Target, a DUF2384 domain-containing protein from Mangrovicoccus (possibly just one domain of it): MRYVSLKDIACRRSPSMTGPALPPAPEAAPLMRDARIEARMRDAREVEVALTLTASDLPAQAADALQGRLADRLEAALSREFGQLVAAYRARLEEQLAKGQDAALREALNRVRLQTGVLAGLPMADQAEACELLGLSLANPSATMRRKEQKGEILRFTLEGRARYPLFQFDAEAQRLHPAMSAILAERPAGWSDFRLLYWLTRPHRALGDATPAARLGRDPGAVLAAFRDAAEPADHG

Starting binder, a nanobody: QVQLVESGGGLVQAEGSLRLSCLVSGDIPSFYIMGWYRQAPGKQREFVARITGVGRASYADSVRGRFTISKDNSKKTLYLQMGSLQPEDTAVYYCRLLTDGEYWGQGTQVTVSS

Folding the sequences together gives this model.
């Protein structure tokens, strides 16, 4: 069988039928002709989501801008759906914790509560506000801020599915981060997570007269940076 | 401590104008961002306008060209000049200050009749 043999069954078609390239799309009447959203597991911790849009007579620059705005809206919607799923999963985990079934689960939940508590107590800028404070373009705040995040040039967290930036890192009058904050981000040890850095910045420090490093970034940058370098180098840590 | 007191709301006819004020009281070490938000009945609170400490202003698309945000640092007052008002602008308007904390005013009602 041609596919003839059982290949017809496997693919439902004769294998001799590799056709020509698809014909050109018909003359477009509607601007948006097709939109598809596909989701699949990449591994145990990741889901890949792809959005495919087919539009007629759309210039590449307009297509890029539209794709960016749609990606932002899709991300917001997915974050809401993930937030609901996480809340339901957390409620189930809390029920199991109340039954005393898993100490490791209880410890993990306590870590999440600590992180949430620290983050909830901090003034935060959103993406547009961060762009404003840095004197950057507002044409696409999410793309602008994502570039800085990818370069490690700003401290960023996700709260309720949205990017948030601790306000203490900005020197609003200079339209930049405090120089000490930029130096800390550049010198951060690879083993320091964003939350570990945040926690260090927000806890009292004896070398700063029991002030937090975050509170002193602007008025005592040398002392903050010295304290950070001592904390970041265990061999030199006093 | 820090308090925000809004004023200038009220009833106005379509195409009319209003000027909202927000007086900041208390000891504030610096301003990062001041802004106006609004909430219509049954809707989520939405951004209207913001201004940074250096005077950089931005607006929601729905109000751009009709509303103007400004501040007077000597009076510690934030303003929203609202022109060409439409019934869709009917909402409670909130003043927001983002500095060493996040502070909100009590809100002032703006009602635009046809």
């Amino acid at each position: 069988m041609r596919y003839v043999s059982l290949k017809d069954i496997a693919c439902r078609r004769s294998p001799s039928m590799t056709g020509p390239a698809l014909p050109p799309a018909p003359e477009a009447a509607p601007l948006m002709r097709d939109a598809r959203i596909e989701a699949r597991m990449r591994d145990a911790r990741e889901v890949e989501v792809a959005l495919t849009l087919t539009a007629s007579d759309l210039p590449a620059q307009a297509a890029d801008a539209l794709q960016g705005r749609l990606a932002d809206r899709l991300e917001a919607a997915l974050s809401r759906e993930f937030g609901q799923l996480v809340a339901a999963y957390r409620a189930r985990l809390e029920e199991q914790l109340a039954k005393g079934q898993d100490a490791a689960l209880r410890e993990a939940l306590n870590r999440v509560r600590l992180q949430t508590g620290v983050l909830a107590g901090l003034p935060m800028a959103d993406q547009a506000e961060a762009c404003e404070l840095l004197g950057l373009s507002l044409a696409n705040p999410s793309a602008t801020m994502r570039r800085k995040e990818q370069k490690g040039e700003i401290l960023r967290f996700t709260l309720e599915g949205r990017a948030r930036y601790p306000l203490f890192q900005f020197d609003a009058e200079a339209q930049r981060l405090h120089p000490a904050m930029s130096a800390i981000l550049a010198e951060r040890p690879a083993g320091w997570s964003d939350f570990r850095l945040l926690y260090w910045l927000t806890r009292p420090h004896r070398a700063l007269g029991d002030a937090t490093p975050a509170a002193r970034l602007g008025r005592d940058p040398g002392a903050v940076l010295a304290a950070f370098r001592d904390a970041a180098e265990p061999a030199d840590h006093g | 401590q820090v308090q925000l007191v809004e004023s200038g709301g009220g009833l106005v006819q379509a195409e009319g104008s209003l000027r909202l004020s927000c007086l900041v009281s208390g000891d504030i070490p610096s301003f990062y961002i001041m802004g106006w938000y609004r909430q219509a009945p049954g809707k989520q609170r939405e951004f209207v306008a913001r201004i940074t400490g250096v005077g950089r202003a931005s607006y929601a698309d729905s109000v751009r060209g009709r509303f103007t945000i400004s501040k007077d640092n000597s009076k510690k007052t934030l303003y929203l000049q609202m022109g060409s008002l439409q019934p869709e602008d009917t909402a409670v308007y909130y003043c927001r200050l983002l500095t060493d904390g996040e502070y909100w005013g009590q809100g002032t009602q703006v009602t635009v009749s046809s």

The target site combines helical residues, including acidic Glu129 and Glu132 and hydrophobic Leu133 and Leu167, with loop residues such as Pro123, Leu136, Phe170 and Ala172. Numbering runs sequentially along each chain rather than by an antibody scheme: residues up to 114 named here are the binder's, and higher ones are the target's. All structures and binding effects are computed, not measured, and may be mistaken.

Each mutant is compared with the baseline, the best design up to that point.

## Mutant 1

What does p.Thr99Ser do in CDR3?

Prediction: The mutant ranks higher and becomes the baseline. Serine keeps the hydroxyl and drops a methyl group, but both residues only graze the target's Pro123 and Leu167, so these contacts do not explain the gain.

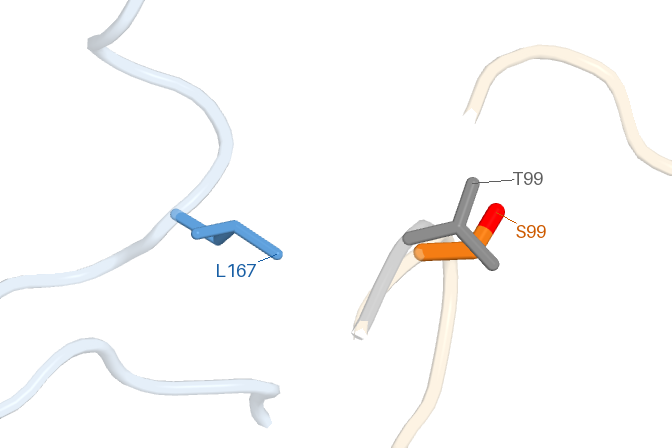
p.Thr99Ser near Leu167, with the old side chain gray, the new one orange and target residues blue. These views use one predicted model apiece and draw its polar contacts as dashes; the text follows the consensus of the predictions, so the two can differ.

## Mutant 2

What follows from combining p.Phe31Trp, p.Tyr32Asn, p.Val54Trp and p.Gly101Thr?

Prediction: Predicted affinity decreases sharply, and no reliable pose emerges. In the baseline, Tyr32 rests against the target's Leu133, Leu167, Phe170 and Ala172, and Val54 against Glu173 and Gln175; positions 31 and 101 are peripheral. Small, polar asparagine may cover the hydrophobic patch poorly, and the tryptophans may crowd the interface, but the effects cannot be separated.

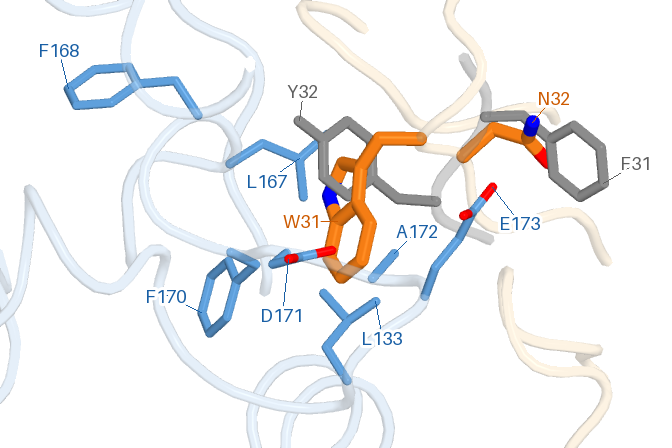
p.Phe31Trp and p.Tyr32Asn, overlaid on the baseline pose near Leu133, Leu167, Phe170 and Ala172.

## Mutant 3

How does p.Leu98Ile fare in CDR3?

Prediction: This is a much poorer predicted binder. Both isomers lie against the target's Leu167, so no lost contact accounts for it. Isoleucine branches closer to the backbone, which might disturb the fit or the loop's shape.

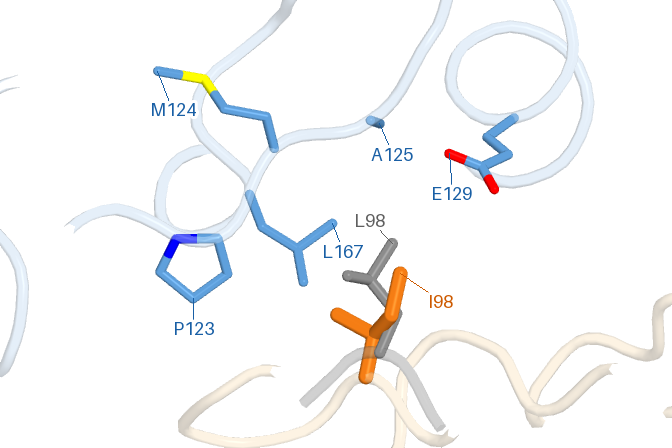
p.Leu98Ile beside Pro123, Met124, Glu129 and Leu167.

## Mutant 4

What is the effect of p.Tyr32His in CDR1?

Prediction: It ranks lower. Tyrosine covers the target's Leu133, Leu167, Phe170 and Ala172, whereas histidine makes no lasting contact. With these neighbors, the smaller, more polar ring apparently fails to settle on the patch.

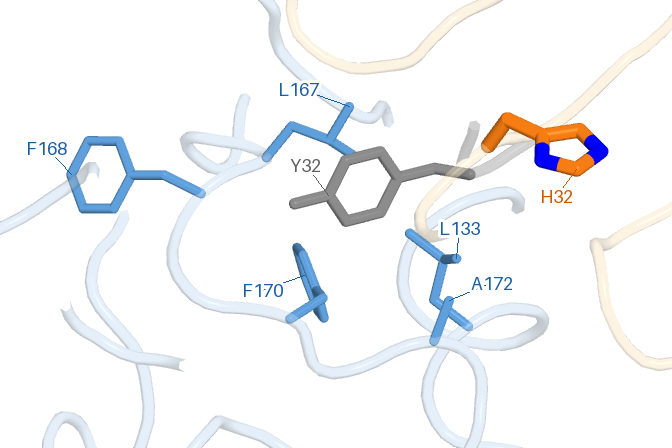
p.Tyr32His with Leu133, Leu167, Phe170 and Ala172.

## Mutant 5

How do p.Tyr32Arg, p.Ile33Leu and p.Ala57Ser act together?

Prediction: Predicted affinity decreases greatly. Arg32 hydrogen-bonds to the target backbone at Leu167 and Phe170 and lies against Leu167 and Ala172, but gives up tyrosine's packing on Leu133 and Phe170. Position 33 keeps Glu129 and loses Leu133, while position 57 stays uninvolved. Uncovering Leu133 may cost more than the hydrogen bonds return, though no one mutation can be blamed.

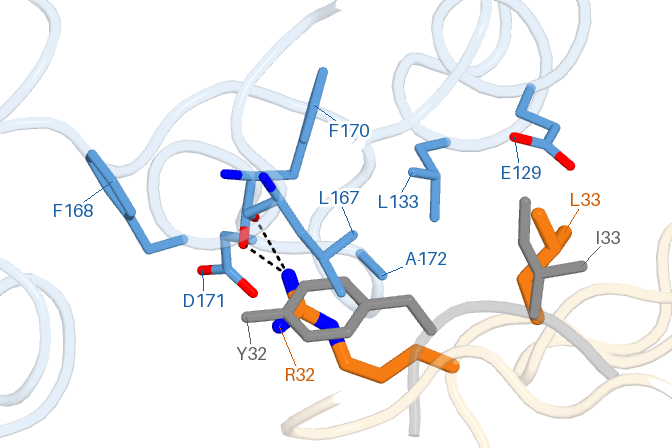
p.Tyr32Arg and p.Ile33Leu with Glu129, Leu133, Leu167 and Phe170.

## Mutant 6

What about p.Phe31Val, p.Ile33Leu and p.Asp100Thr?

Prediction: Predicted affinity increases, and all three carry forward. This time Leu33 retains isoleucine's contacts with the target's Glu129 and Leu133. Positions 31 and 100 still only brush Ala172 and Pro123, respectively.

The contact changes lie elsewhere. The binder's Tyr32 gains a hydrogen bond to the Leu167 backbone, Arg50 gains a salt bridge to Glu129, and Val54 reaches Ala174. Meanwhile, Arg50 loses its packing on Glu132, and Arg56 its hydrogen bond to the Gly135 backbone. Shedding aspartate's charge may suit this acidic site, but the credit belongs to the set.

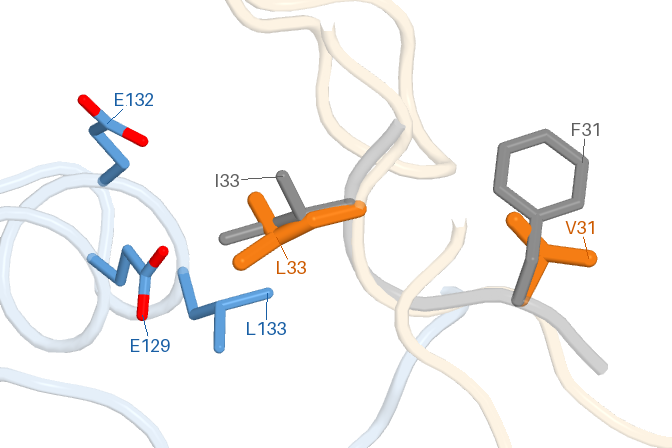
p.Ile33Leu and p.Phe31Val, shown with Glu129, Glu132 and Leu133.

## Mutant 7

Where do p.Tyr32Arg, p.Val54Lys, p.Ser99Tyr and p.Thr100Ile leave the design?

Prediction: It ranks far lower, with no dependable binding pose. Long, charged side chains replace Tyr32 on the hydrophobic patch and Val54 against the target's Glu173, Ala174 and Gln175, while two marginal CDR3 residues grow. Both mutants with Arg32 fare badly, suggesting a poor match to the patch, although neither tests it alone.

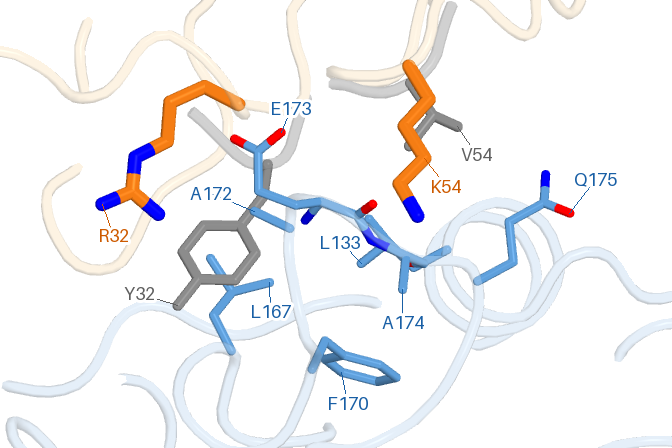
p.Tyr32Arg and p.Val54Lys, placed on the baseline pose near Leu167, Phe170, Glu173 and Gln175.

## Mutant 8

What comes of p.Pro29Ser, p.Tyr32His, p.Gly53Asn and p.Ser58Ala?

Prediction: The result is a better predicted binder and the new baseline. His32 now keeps tyrosine's packing and its hydrogen bond to the target's Leu167 backbone, and adds one to the Phe170 backbone. Asn53 sits against Ala172 and hydrogen-bonds to its backbone, where glycine hardly made contact. Ala58 trades serine's hydrogen bond to Glu132 for packing against it, and the binder's Thr52 reaches Leu133. Position 29 remains off the interface.

Since p.Tyr32His ranks lower as a lone change to an earlier baseline, its fit seems to depend on its surroundings. Asn53 may help hold it against the same target loop, but that is untested.

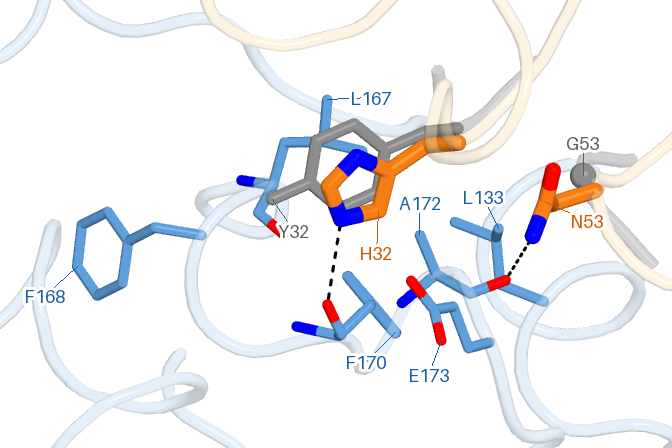
p.Tyr32His and p.Gly53Asn beside Leu133, Leu167, Phe170 and Ala172.

## Mutant 9

How does the binder respond to p.Arg50Gly, p.Arg56Tyr, p.Leu98Phe and p.Gly101Ala?

Prediction: Predicted affinity decreases steeply, and the model cannot place the binder with confidence. Baseline Arg50 forms salt bridges with the target's Glu129 and Glu132. Arg56 hydrogen-bonds to the Cys131 and Leu136 backbone while lying along Glu132, Gly135 and Leu138. Removing both arginines is a plausible cause, though a larger residue against Leu167 or the change at peripheral position 101 could contribute.

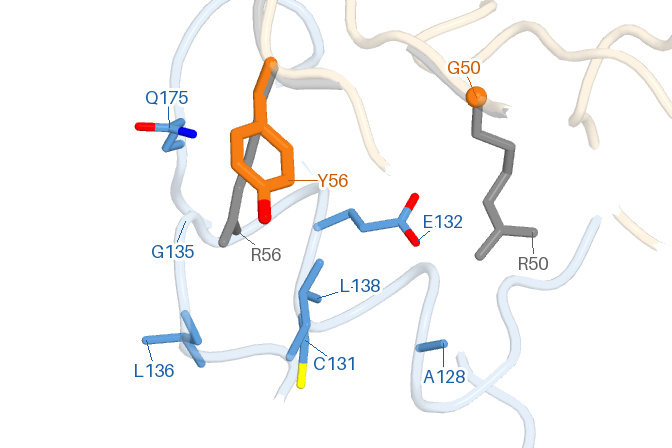
p.Arg56Tyr and p.Arg50Gly, superimposed on the baseline pose near Cys131, Glu132, Leu136 and Leu138.

## Mutant 10

What happens with p.Arg96Asn in CDR3?

Prediction: The mutant is a poorer predicted binder. Arginine's salt bridge to the target's Glu129 disappears, the pose changes, and the shorter, neutral asparagine merely skims Leu167. That charge pair probably helps orient the nanobody.

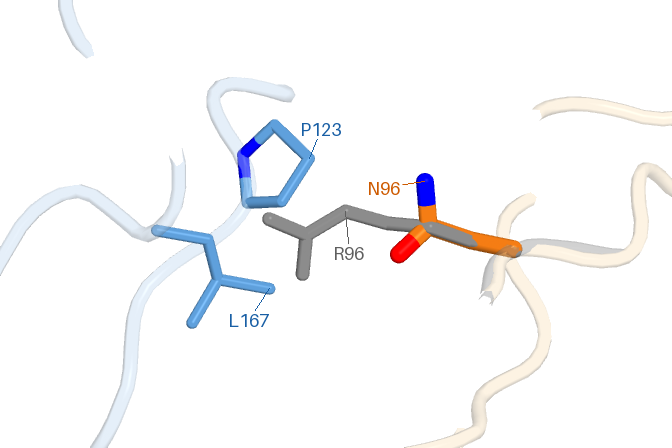
p.Arg96Asn near Pro123 and Leu167, with the old binder overlaid on the new pose.

## Mutant 11

What do p.Ser30Asp, p.Arg56Gln and p.Arg96His do jointly?

Prediction: They rank much lower, in an altered pose. Position 30 loses its light contact with the target's Ala172 and Glu173, and Gln56 retains none of arginine's contacts. His96 meets Pro123 instead of pairing with Glu129. Removing two positive charges and adding a negative one likely works against this glutamate-rich surface.

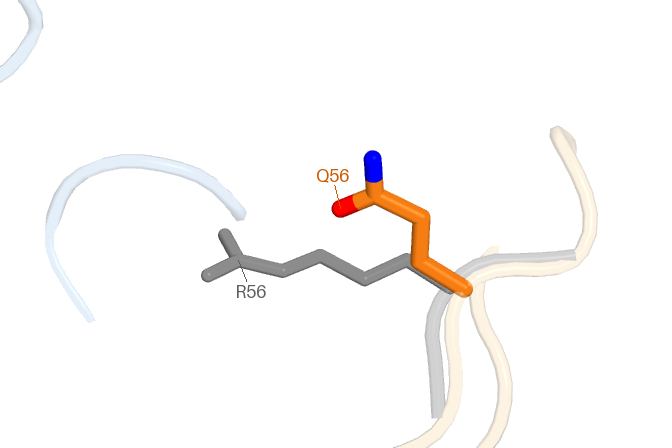
p.Arg56Gln, with the old binder overlaid on the new pose and no target residue near enough to draw.

## Mutant 12

What results from p.Ser30Lys, p.Leu33Phe, p.Ser99Thr and p.Gly101Arg?

Prediction: This is a far poorer predicted binder, with no trustworthy pose. Of the replaced residues, only Leu33 is firmly engaged, against the target's Glu129 and Leu133, and a phenyl ring may be too bulky there. The mutant also undoes the favorable p.Thr99Ser. Whichever matters most, extra positive charge at the margins does not rescue it.

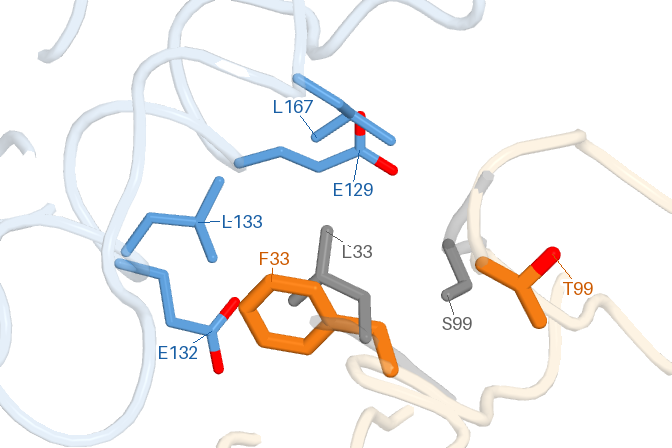
p.Leu33Phe and p.Ser99Thr with Glu129, Glu132, Leu133 and Leu167.

## Mutant 13

And p.Leu33Arg on its own?

Prediction: Predicted affinity decreases drastically, leaving the pose unresolved. Leucine fits against the target's Glu129 and Leu133. Despite the nearby glutamate, arginine may be too long and polar for this spot, and the binder's Arg50 and Arg96 already pair with that charge.

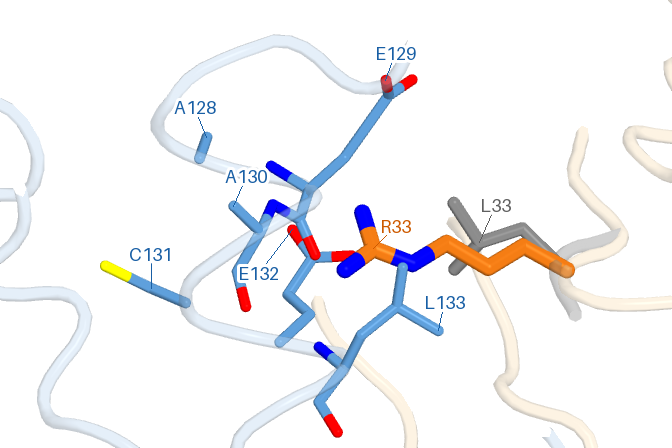
p.Leu33Arg, set on the baseline pose among Glu129, Glu132 and Leu133.

## Mutant 14

How do p.Ser30Ala, p.Leu33Tyr, p.Val54Tyr and p.Arg56Thr compare with the baseline?

Prediction: The combination ranks far lower and yields no convincing pose. Large rings replace Leu33, by the target's Leu133, and Val54, by Glu173 and Gln175. Threonine is probably too short to reproduce Arg56's hydrogen bonds, while Ser30 is marginal to begin with. Crowding and lost bonds could both matter.

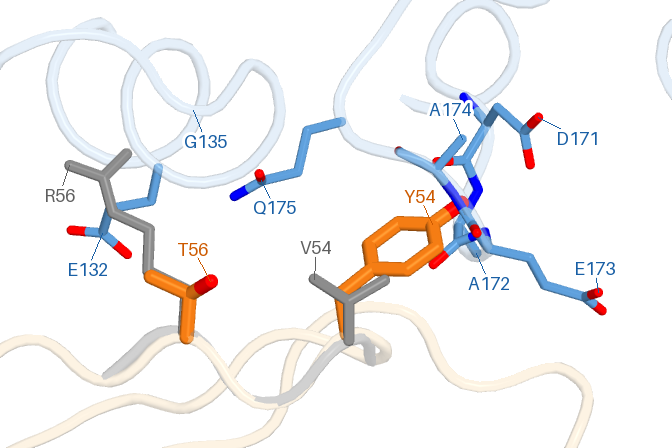
p.Arg56Thr and p.Val54Tyr, overlaid on the baseline pose near Glu132, Gly135, Glu173 and Gln175.

## Mutant 15

What does p.Ala58Asp change in CDR2?

Prediction: Predicted affinity decreases. Alanine nestles against the target's Glu132, whereas aspartate brings a negative charge close to it. The likely repulsion appears to outweigh a new contact with Leu138.

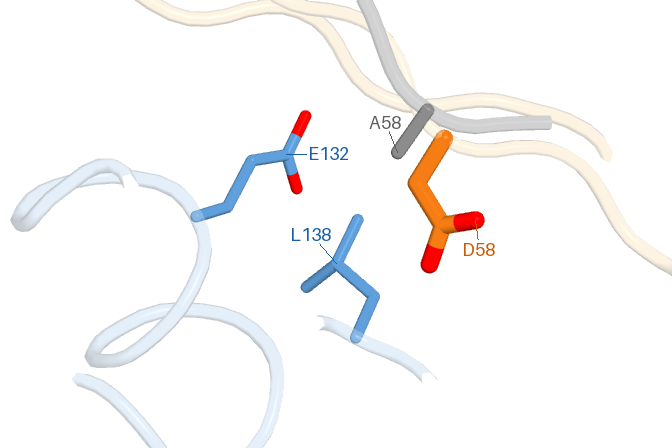
p.Ala58Asp next to Glu132 and Leu138.

## The resulting design

Mutant 8 is the best overall, ranking far above the start with a confidently modelled interface. It carries p.Pro29Ser, p.Phe31Val, p.Tyr32His, p.Ile33Leu, p.Gly53Asn, p.Ser58Ala, p.Thr99Ser and p.Asp100Thr.

Final sequence: QVQLVESGGGLVQAEGSLRLSCLVSGDISSVHLMGWYRQAPGKQREFVARITNVGRAAYADSVRGRFTISKDNSKKTLYLQMGSLQPEDTAVYYCRLLSTGEYWGQGTQVTVSS

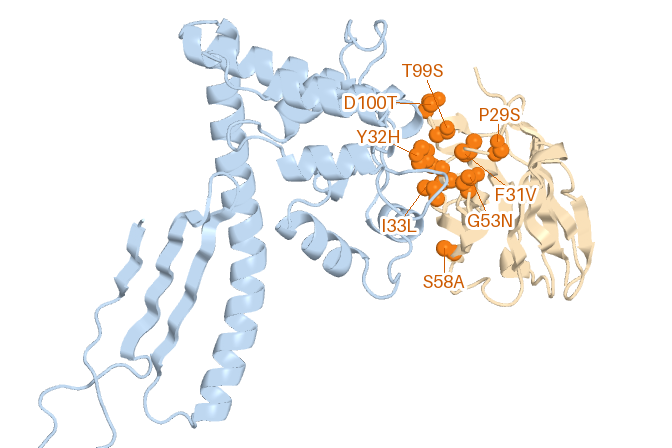
The final complex, with the target pale blue, the binder pale orange and side chains differing from the start as orange spheres.

## What the target wants

The predictions favor binder arginines at 50 and 96, pairing with the target's acidic helix, and at 56, reaching the backbone of Cys131 and Leu136. Only Arg96 is tested alone.

Around the target's Leu133 and Leu167, they favor leucine or isoleucine at 33, leucine at 98, and a ring at 32: tyrosine, or histidine in the final design's surroundings. In CDR2, the best design has Asn53 hydrogen-bonding to Ala172, compact Thr52 and Val54 for packing, and small, neutral Ala58 beside Glu132. Serine is preferred to threonine at 99.

Single mutations argue against arginine at 33, isoleucine at 98, asparagine at 96 and aspartate at 58. Combined mutants also caution, less conclusively, against arginine at 32, large rings at 33 or 54, and replacing Arg50 or Arg56. Positive charge appears useful where it can reach a partner without displacing hydrophobic packing.